Interviewer: The site on this bacterial DUF5615 domain-containing protein combines a strand, nearby loops and the face of a helix. A binder has to cover greasy side chains while satisfying polar backbone groups. How does a nanobody manage both?

The target sequence: MSAYITLVTPMLDEECLIAALVDQGIAQSVIERSTTPVELRGWQKGRQANIVLRKEHTGDAYNDIGFLATNMGYTAILSNDYARFGTEWLGRVNARYQVHYAAKQERLAAAERRRLEEERQRVVEAQRHAVHERAKKMGYQVKETREGEKIRLVLVKRTY

The starting nanobody, numbered sequentially rather than by an antibody scheme: QVQLQESGGGTVQPGGSLKLSCSAAPEHFSSLKAMGWFRQAPGQEREFVAGIFSAGGNTYYADSVKGRFTISRDNAMNAVYLQMNSVKAEDTAVYYCAALSAFFLSLDASLWEYWGQGTQVTVSS

The predicted pose of the binder on its target:
């Protein structure tokens, strides 16, 4: 007979946790996800989780297992004597979680760098357009030169 | 051989404050990924009080102490602290520092790897 154990973790990111579970050989199709906690079927009643692995898919004779979302992280709800999905397994899940989390943070940082560069280029282009429009109305031509990252605009008066 | 050393226990009046400390040798402290406090009153089982993770500093508290106790970690001092404020008679217990090399923590005392010897806190008028 198996009791539940609850193990508080600092893992907050659902996407990274799901990816880590998949890395450990769990098919994504058997990982149940719910925004409202659902009951785990087990020897002890009253346990709930947002991410559920049913015993038919884990091979546990007695207990479903899962992860309950909290504002402090996911709490793992595991069988106390089913070593395939015990504390060593949870350690391997965390190792994969950290890899996915680091990769996700790098992707987000790269996307933000691109967004800021695009914004900068839009500002520069708007400034260039404004100079060209004003110069055109005053009868000037605009000569552009590039000096590194700077663009120099020189007004050239038309003579003829 | 991780050894945890507690200090700061003593007698305090109801509504008062007390700060507990728990330290380990520097060569061991960095491997302790979760640290926390349990307490045991006479005739009762050890009960979880507070825990803190080394990464990110995330904290977790038993409902009976939320808002009154604060756990903190100081890596430069290789120590974890429990600031006990607004103490009550029911806070009287032996307080134990506990630690894990694993990234998780548990309310179940049996899952914690390392323990201090305990420090007595007595709340009395």

Designer: The structures and binding outcomes here are all computed, not measured. In the starting model, CDR3 lies along the target strand: the binder's Leu105 pairs backbone to backbone with target Val8, and its Ser106 hydrogen-bonds to the backbone of target Thr6. Binder Phe103 covers target Thr9, Pro10 and Met11, plus Leu90, Gly91 and Asn94 on the helix, while binder Phe104 rests against target Leu7 and Thr87. From CDR2, Phe53 lies over target Val8 to Pro10, and Tyr60 meets target Val8 and Met72.

Interviewer: What does changing Ala102 to Lys in the binder's CDR3 do?

Designer: The predicted effect is positive, and this variant becomes the baseline. Neither side chain keeps a steady hold on the target, so contacts don't explain the gain.

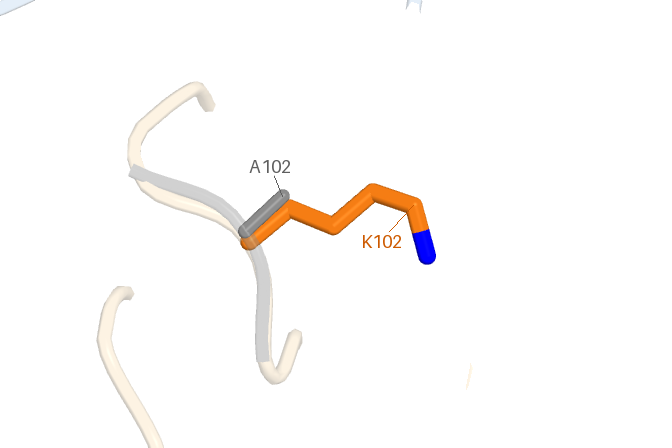
Ala102 to Lys, with no target residue near enough to draw; close-ups show old side chains in gray, new ones in orange and target residues in blue. These views use one predicted model apiece and draw its polar contacts as dashes; some don't hold up in repeat predictions, and the text doesn't count them.

Interviewer: And Asn58 to Arg, in CDR2?

Designer: Its predicted effect is neutral, so the baseline stays. Asn hydrogen-bonds to the backbone of target Met72. The longer Arg bonds to the backbone of target Pro10 instead and leans on Pro10 and Leu12, apparently an even trade.

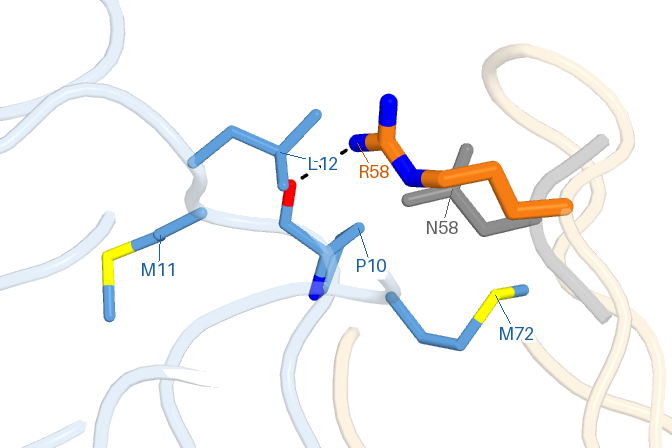
Asn58 to Arg beside target Pro10, Met11, Leu12 and Met72.

Interviewer: What about Asp108 to Glu, in CDR3?

Designer: The prediction is essentially unchanged, and we keep Asp. Glu carries the same charge one carbon farther out, but in this variant neither residue engages the target consistently.

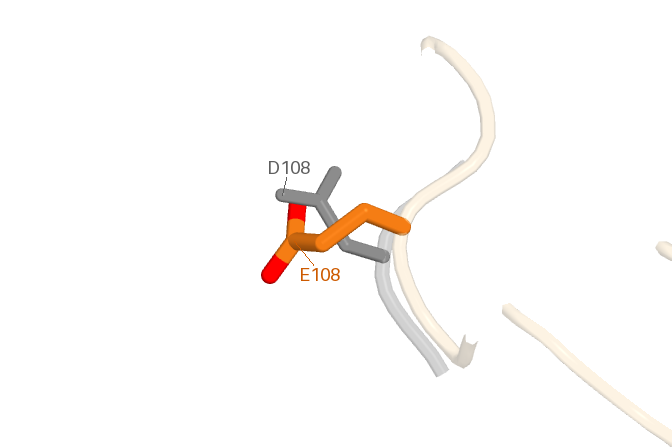
Asp108 to Glu, with no target residue within drawing range.

Interviewer: Suppose Asp108 to Glu comes with Ser101 to Asn and Leu105 to Ile.

Designer: Together they have a strongly positive predicted effect and give us a new baseline. Ile105 keeps the backbone bond to target Val8, though it loses leucine's packing there. Glu108 now lies against target Ile5, and binder Leu107 packs against target Thr6 and pairs with its backbone, replacing the bond from Ser106. Position 101 stays out of contact.

Ile favors extended backbone, so better strand pairing is a plausible explanation. Still, no single substitution can take the credit, and Glu108 alone made no difference.

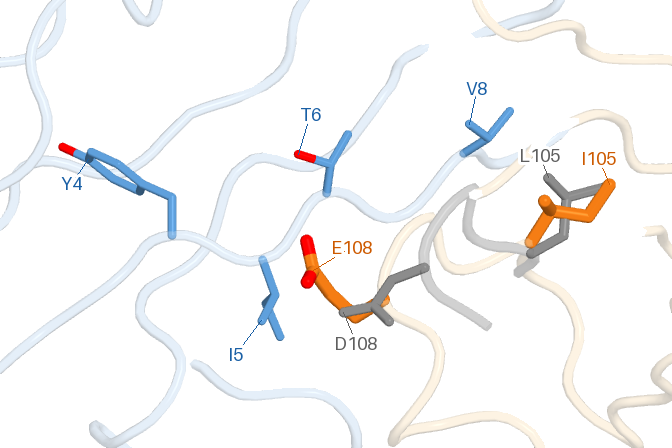
Leu105 to Ile and Asp108 to Glu along target Tyr4, Ile5, Thr6 and Val8.

Interviewer: How does Glu108 to Leu compare with that baseline?

Designer: It is sharply negative in the prediction, and Glu stays. Leu still touches target Ile5, but binder Leu107 loses both its backbone bond and its packing with target Thr6. A greasier side chain seems a poor exchange for disturbed strand pairing.

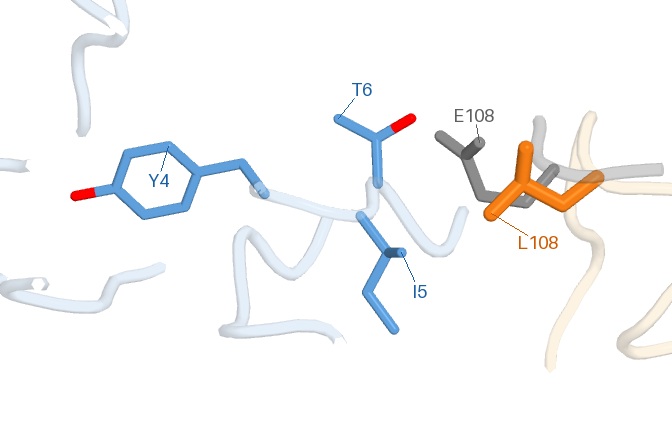
Glu108 to Leu near target Tyr4, Ile5 and Thr6.

Interviewer: What happens with Phe104 to Arg, also in CDR3?

Designer: The predicted effect is large and negative, so it is dropped. The complex no longer settles into a trustworthy arrangement. Phe sits between target Leu7 and Thr87, and a flexible, charged side chain probably cannot replace a ring on that largely nonpolar patch.

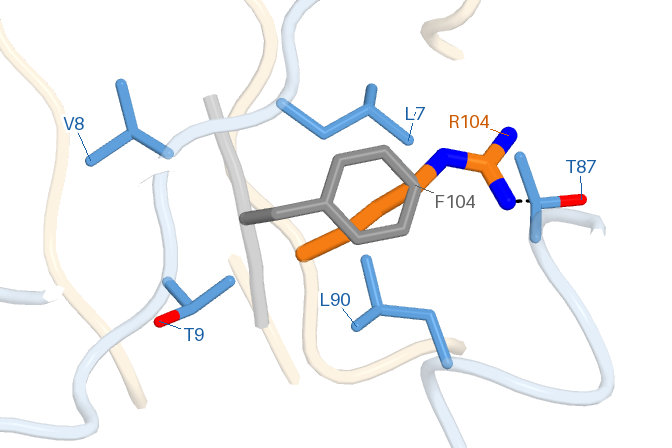
Phe104 to Arg among target Leu7, Val8, Thr9, Thr87 and Leu90.

Interviewer: Take Phe53 to Asn, Tyr60 to Gln and Phe104 to Ser together.

Designer: Again the computed effect is heavily negative, and we keep none of them. No reliable binding geometry emerges. Polar groups replace the rings that covered target Leu7 through Pro10 and Thr87, likely removing too much hydrophobic surface, though the individual costs can't be separated.

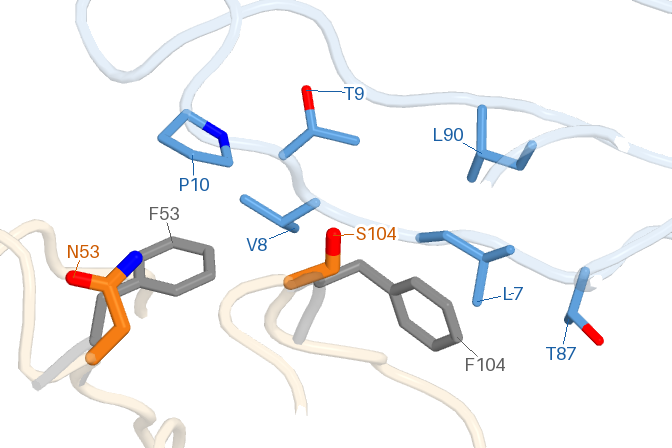
Phe104 to Ser and Phe53 to Asn, laid onto the earlier design's pose, with target Leu7 to Pro10, Thr87 and Leu90.

Interviewer: How about Phe53 to Leu, Ile105 to Ser and Leu107 to Met?

Designer: That variant is set aside for a strongly negative predicted effect. Leu53 still covers target Val8 to Pro10, and Ser105 keeps the backbone bond to Val8. But Met107 lets go of target Thr6, and binder Glu108 leaves target Ile5. New CDR2 contacts, Ala55 with target Pro10 and Asn58 with the target Met72 backbone, apparently don't compensate.

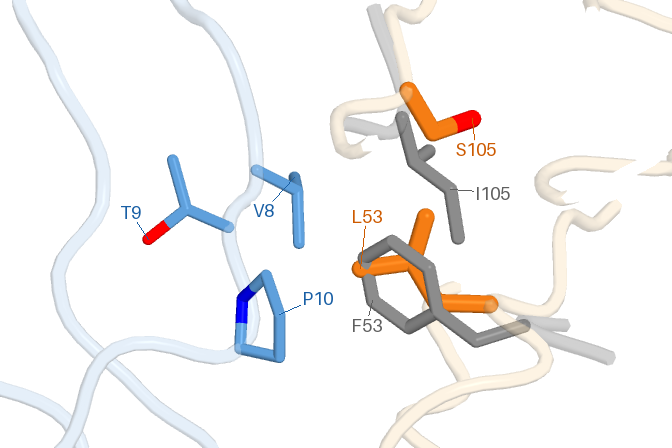
Phe53 to Leu and Ile105 to Ser facing target Val8, Thr9 and Pro10.

Interviewer: And Phe53 to Ile, Thr59 to Ile and Phe104 to Val?

Designer: The prediction turns steeply negative, leaving the baseline in place. The nanobody's placement becomes uncertain. Thr59 only grazed target Met72, whereas the phenylalanines covered the strand, loop and helix. All the replacements are hydrophobic, which suggests that size and shape matter too.

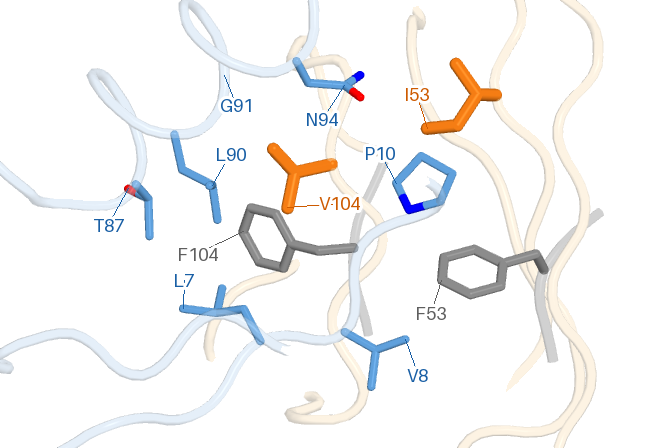
Phe104 to Val and Phe53 to Ile, with target Leu7, Val8, Pro10, Thr87 and Leu90.

Interviewer: What does Asn58 to Arg do on the present baseline?

Designer: Its predicted effect is neutral here too, and Asn remains. Asn rests against target Met72. Arg keeps that contact, reaches target Pro10 and Leu12, and bonds to the Pro10 backbone. Pinning down such a flexible side chain may cost what the added contacts return.

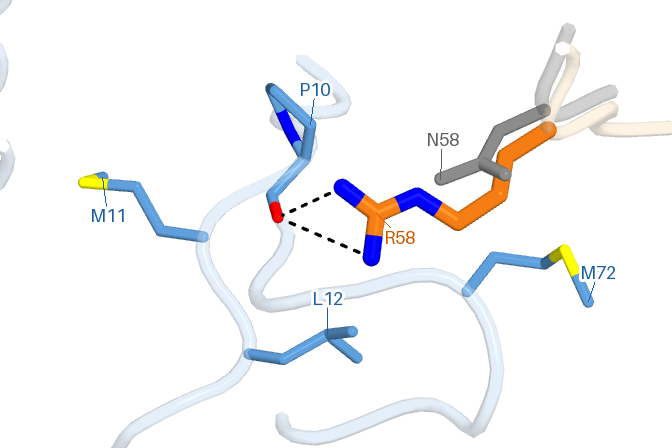
Asn58 to Arg on this baseline, near target Pro10, Met11, Leu12 and Met72.

Interviewer: Consider Phe53 to Asn, Tyr60 to Ile and Leu107 to Met.

Designer: The predicted effect is negative, so they aren't kept. Ile60 still meets target Val8, but Asn53 only brushes target Pro10, and Met107 disengages from target Thr6. Binder Glu108 leaves target Ile5, while binder Phe103 exchanges target Gly91 for Pro10. Thinner coverage and lost pairing could both contribute.

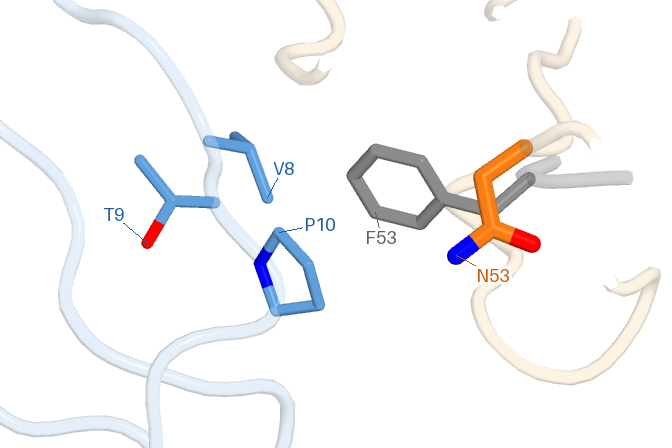
Phe53 to Asn opposite target Val8, Thr9 and Pro10.

Interviewer: What comes of Phe53 to Trp, Tyr60 to Ser and Ser106 to His?

Designer: A large negative predicted effect, and the baseline holds. There is no dependable docked structure to read. Trp may crowd target Val8 to Pro10, Ser may leave Val8 uncovered, and His may be too bulky where Ser106 skims target Thr6 and Leu7. These remain guesses.

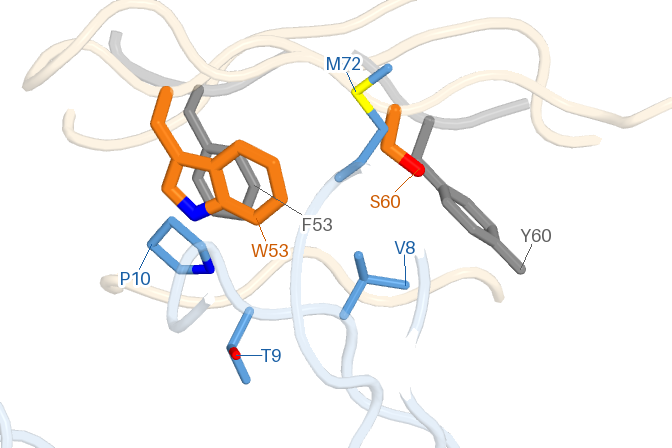
Phe53 to Trp and Tyr60 to Ser around target Val8, Thr9, Pro10 and Met72.

Interviewer: Within CDR3, what about Phe103 to Leu, Phe104 to Trp and Leu111 to Phe?

Designer: Their combined effect is predicted to be strongly negative, and they are discarded. Leu103 touches target Pro10 and hydrogen-bonds through its backbone to target Asn94, but gives up the ring's packing on the helix. Trp104 adds target Leu90, and Phe111 presses on target Ile5 and Thr87, which Leu only skimmed. Meanwhile binder Leu107 and Glu108 lose target Thr6 and Ile5. The larger rings may pry the loop off the strand.

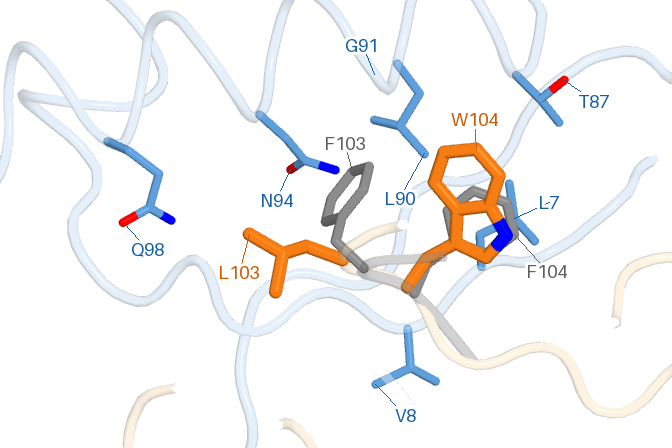
Phe103 to Leu and Phe104 to Trp, with target Leu7, Thr87, Leu90, Gly91 and Asn94.

Interviewer: And Ile105 to Thr, Ser106 to Ala and Ala109 to Gly?

Designer: We keep the baseline, because the modelled effect is strongly negative. The contacts hardly explain it. Thr105 still pairs with target Val8, Ala106 skims the strand as Ser did, position 109 stays clear, and binder Glu108 even gains a bond to the target Thr6 backbone. Gly might loosen the loop, or Thr might be too polar.

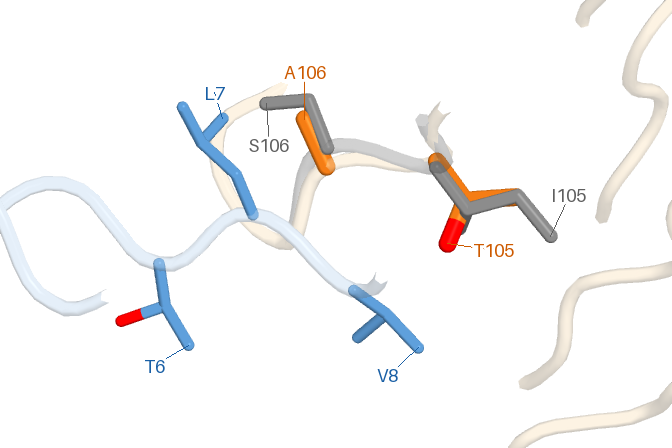
Ile105 to Thr and Ser106 to Ala alongside target Thr6, Leu7 and Val8.

Interviewer: What does Glu113 to Gln do, toward the end of CDR3?

Designer: The predicted effect is negative by a wide margin, so Glu is retained. Neither residue makes lasting contact with the target, yet binder Leu107 loses its backbone bond to target Thr6, and binder Glu108 slips off target Ile5. The charge may help hold the loop in shape.

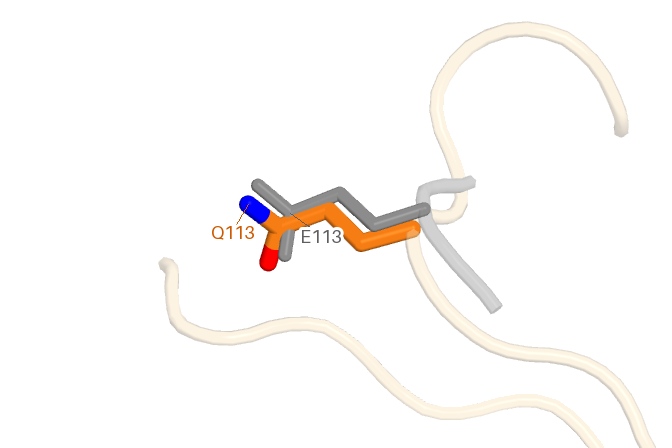
Glu113 to Gln, too far from the target for any of its residues to appear.

Interviewer: How do Phe53 to Ile, Asn58 to Leu and Ile105 to Thr fare?

Designer: They are strongly negative in the model and go no further. Ile53 retains only target Pro10, which binder Leu58 and Phe103 now also touch, with position 58 leaving target Met72. Thr105 still pairs with target Val8, but binder Ser106 takes the Thr6 backbone bond back from Leu107. That resembles the starting arrangement and may account for part of the loss.

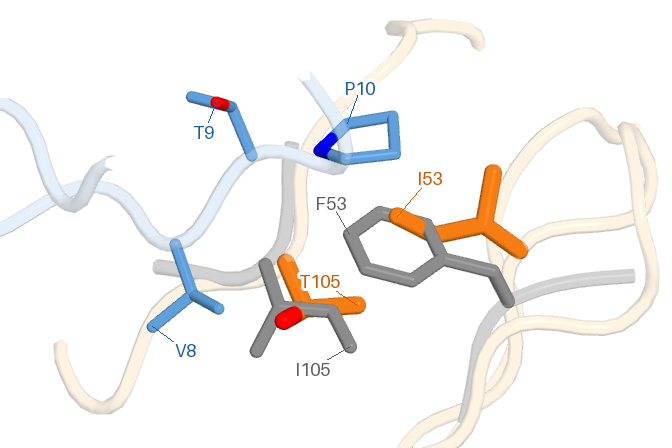
Phe53 to Ile and Ile105 to Thr near target Val8, Thr9 and Pro10.

Interviewer: What about Ser106 to Ala by itself?

Designer: The predicted effect is positive, and it becomes the baseline. Ala, like Ser, only brushes target Thr6 and Leu7. However, binder Glu108 now packs against Thr6 and bonds to its backbone, and binder Leu111 settles on target Ile5, although binder Phe103 loses target Gly91. Removing the hydroxyl may let the loop seat better. The earlier loss with Ala106 therefore probably involved its companions, Thr105 or Gly109.

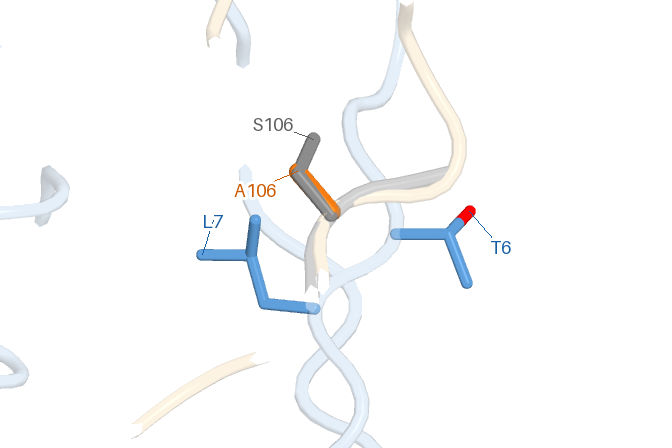
Ser106 to Ala next to target Thr6 and Leu7.

Interviewer: From there, what of Thr59 to Gln, Tyr60 to Ile and Ala106 to Asn?

Designer: The computed effect is strongly negative, so Ala106 and the CDR2 residues stay. Gln59 still grazes target Met72, and Ile60 still meets target Val8. Asn106 makes firmer contact with target Leu7, but binder Leu107 and Glu108 come away from target Thr6 and Ile5. Extra bulk at 106 may obstruct the pairing, though this variant doesn't isolate it.

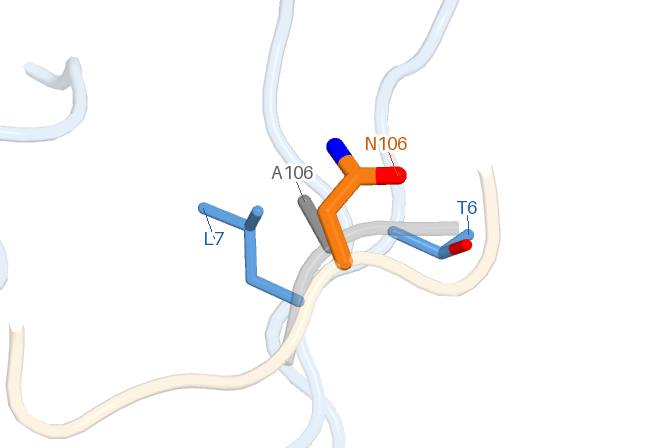
Ala106 to Asn beside target Thr6 and Leu7.

Interviewer: Which design comes out best overall?

Designer: The one carrying Ser101 to Asn, Ala102 to Lys, Leu105 to Ile, Ser106 to Ala and Asp108 to Glu. Relative to the start, the predicted effect is strongly positive, and the interface is modelled with confidence.

Its sequence: QVQLQESGGGTVQPGGSLKLSCSAAPEHFSSLKAMGWFRQAPGQEREFVAGIFSAGGNTYYADSVKGRFTISRDNAMNAVYLQMNSVKAEDTAVYYCAALNKFFIALEASLWEYWGQGTQVTVSS

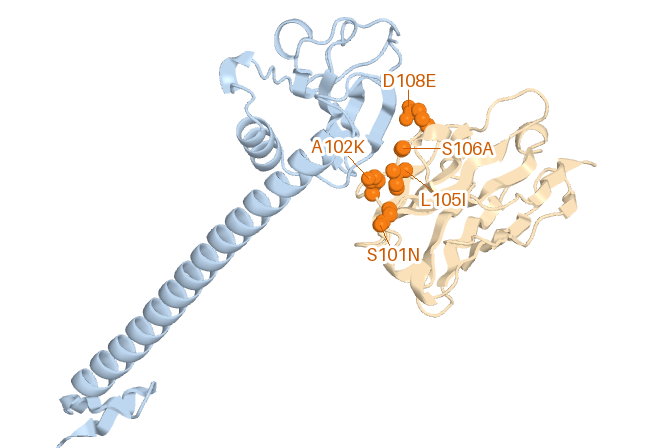
The whole final complex, with the target in pale blue, the binder in pale orange and side chains that differ from the start as orange spheres.

Interviewer: So what does this target want from a binder?

Designer: The predictions favor a CDR3 that pairs with the target strand, through the backbones of Ile105 with target Val8 and Leu107 with target Thr6. They favor a small Ala between those positions, then Glu108 against target Ile5 and Thr6, with binder Leu111 also covering Ile5.

Around that, they favor aromatic rings: binder Phe103 on target Thr9, Leu90 and Asn94, Phe104 on target Leu7 and Thr87, Phe53 on target Thr9 and Pro10, and Tyr60 on target Val8. Among these, only position 104 was changed alone. Binder position 58 accepts Asn or Arg, while Lys102 and Glu113 are preferred despite making no steady contact.

The models argue against Arg at 104, Leu at 108 and removing the charge at 113. Less certainly, they disfavor shrinking or enlarging the rings, a polar residue at 105 and bulk at 106. Above all, they discourage gaining a local contact at the expense of backbone pairing with target Thr6.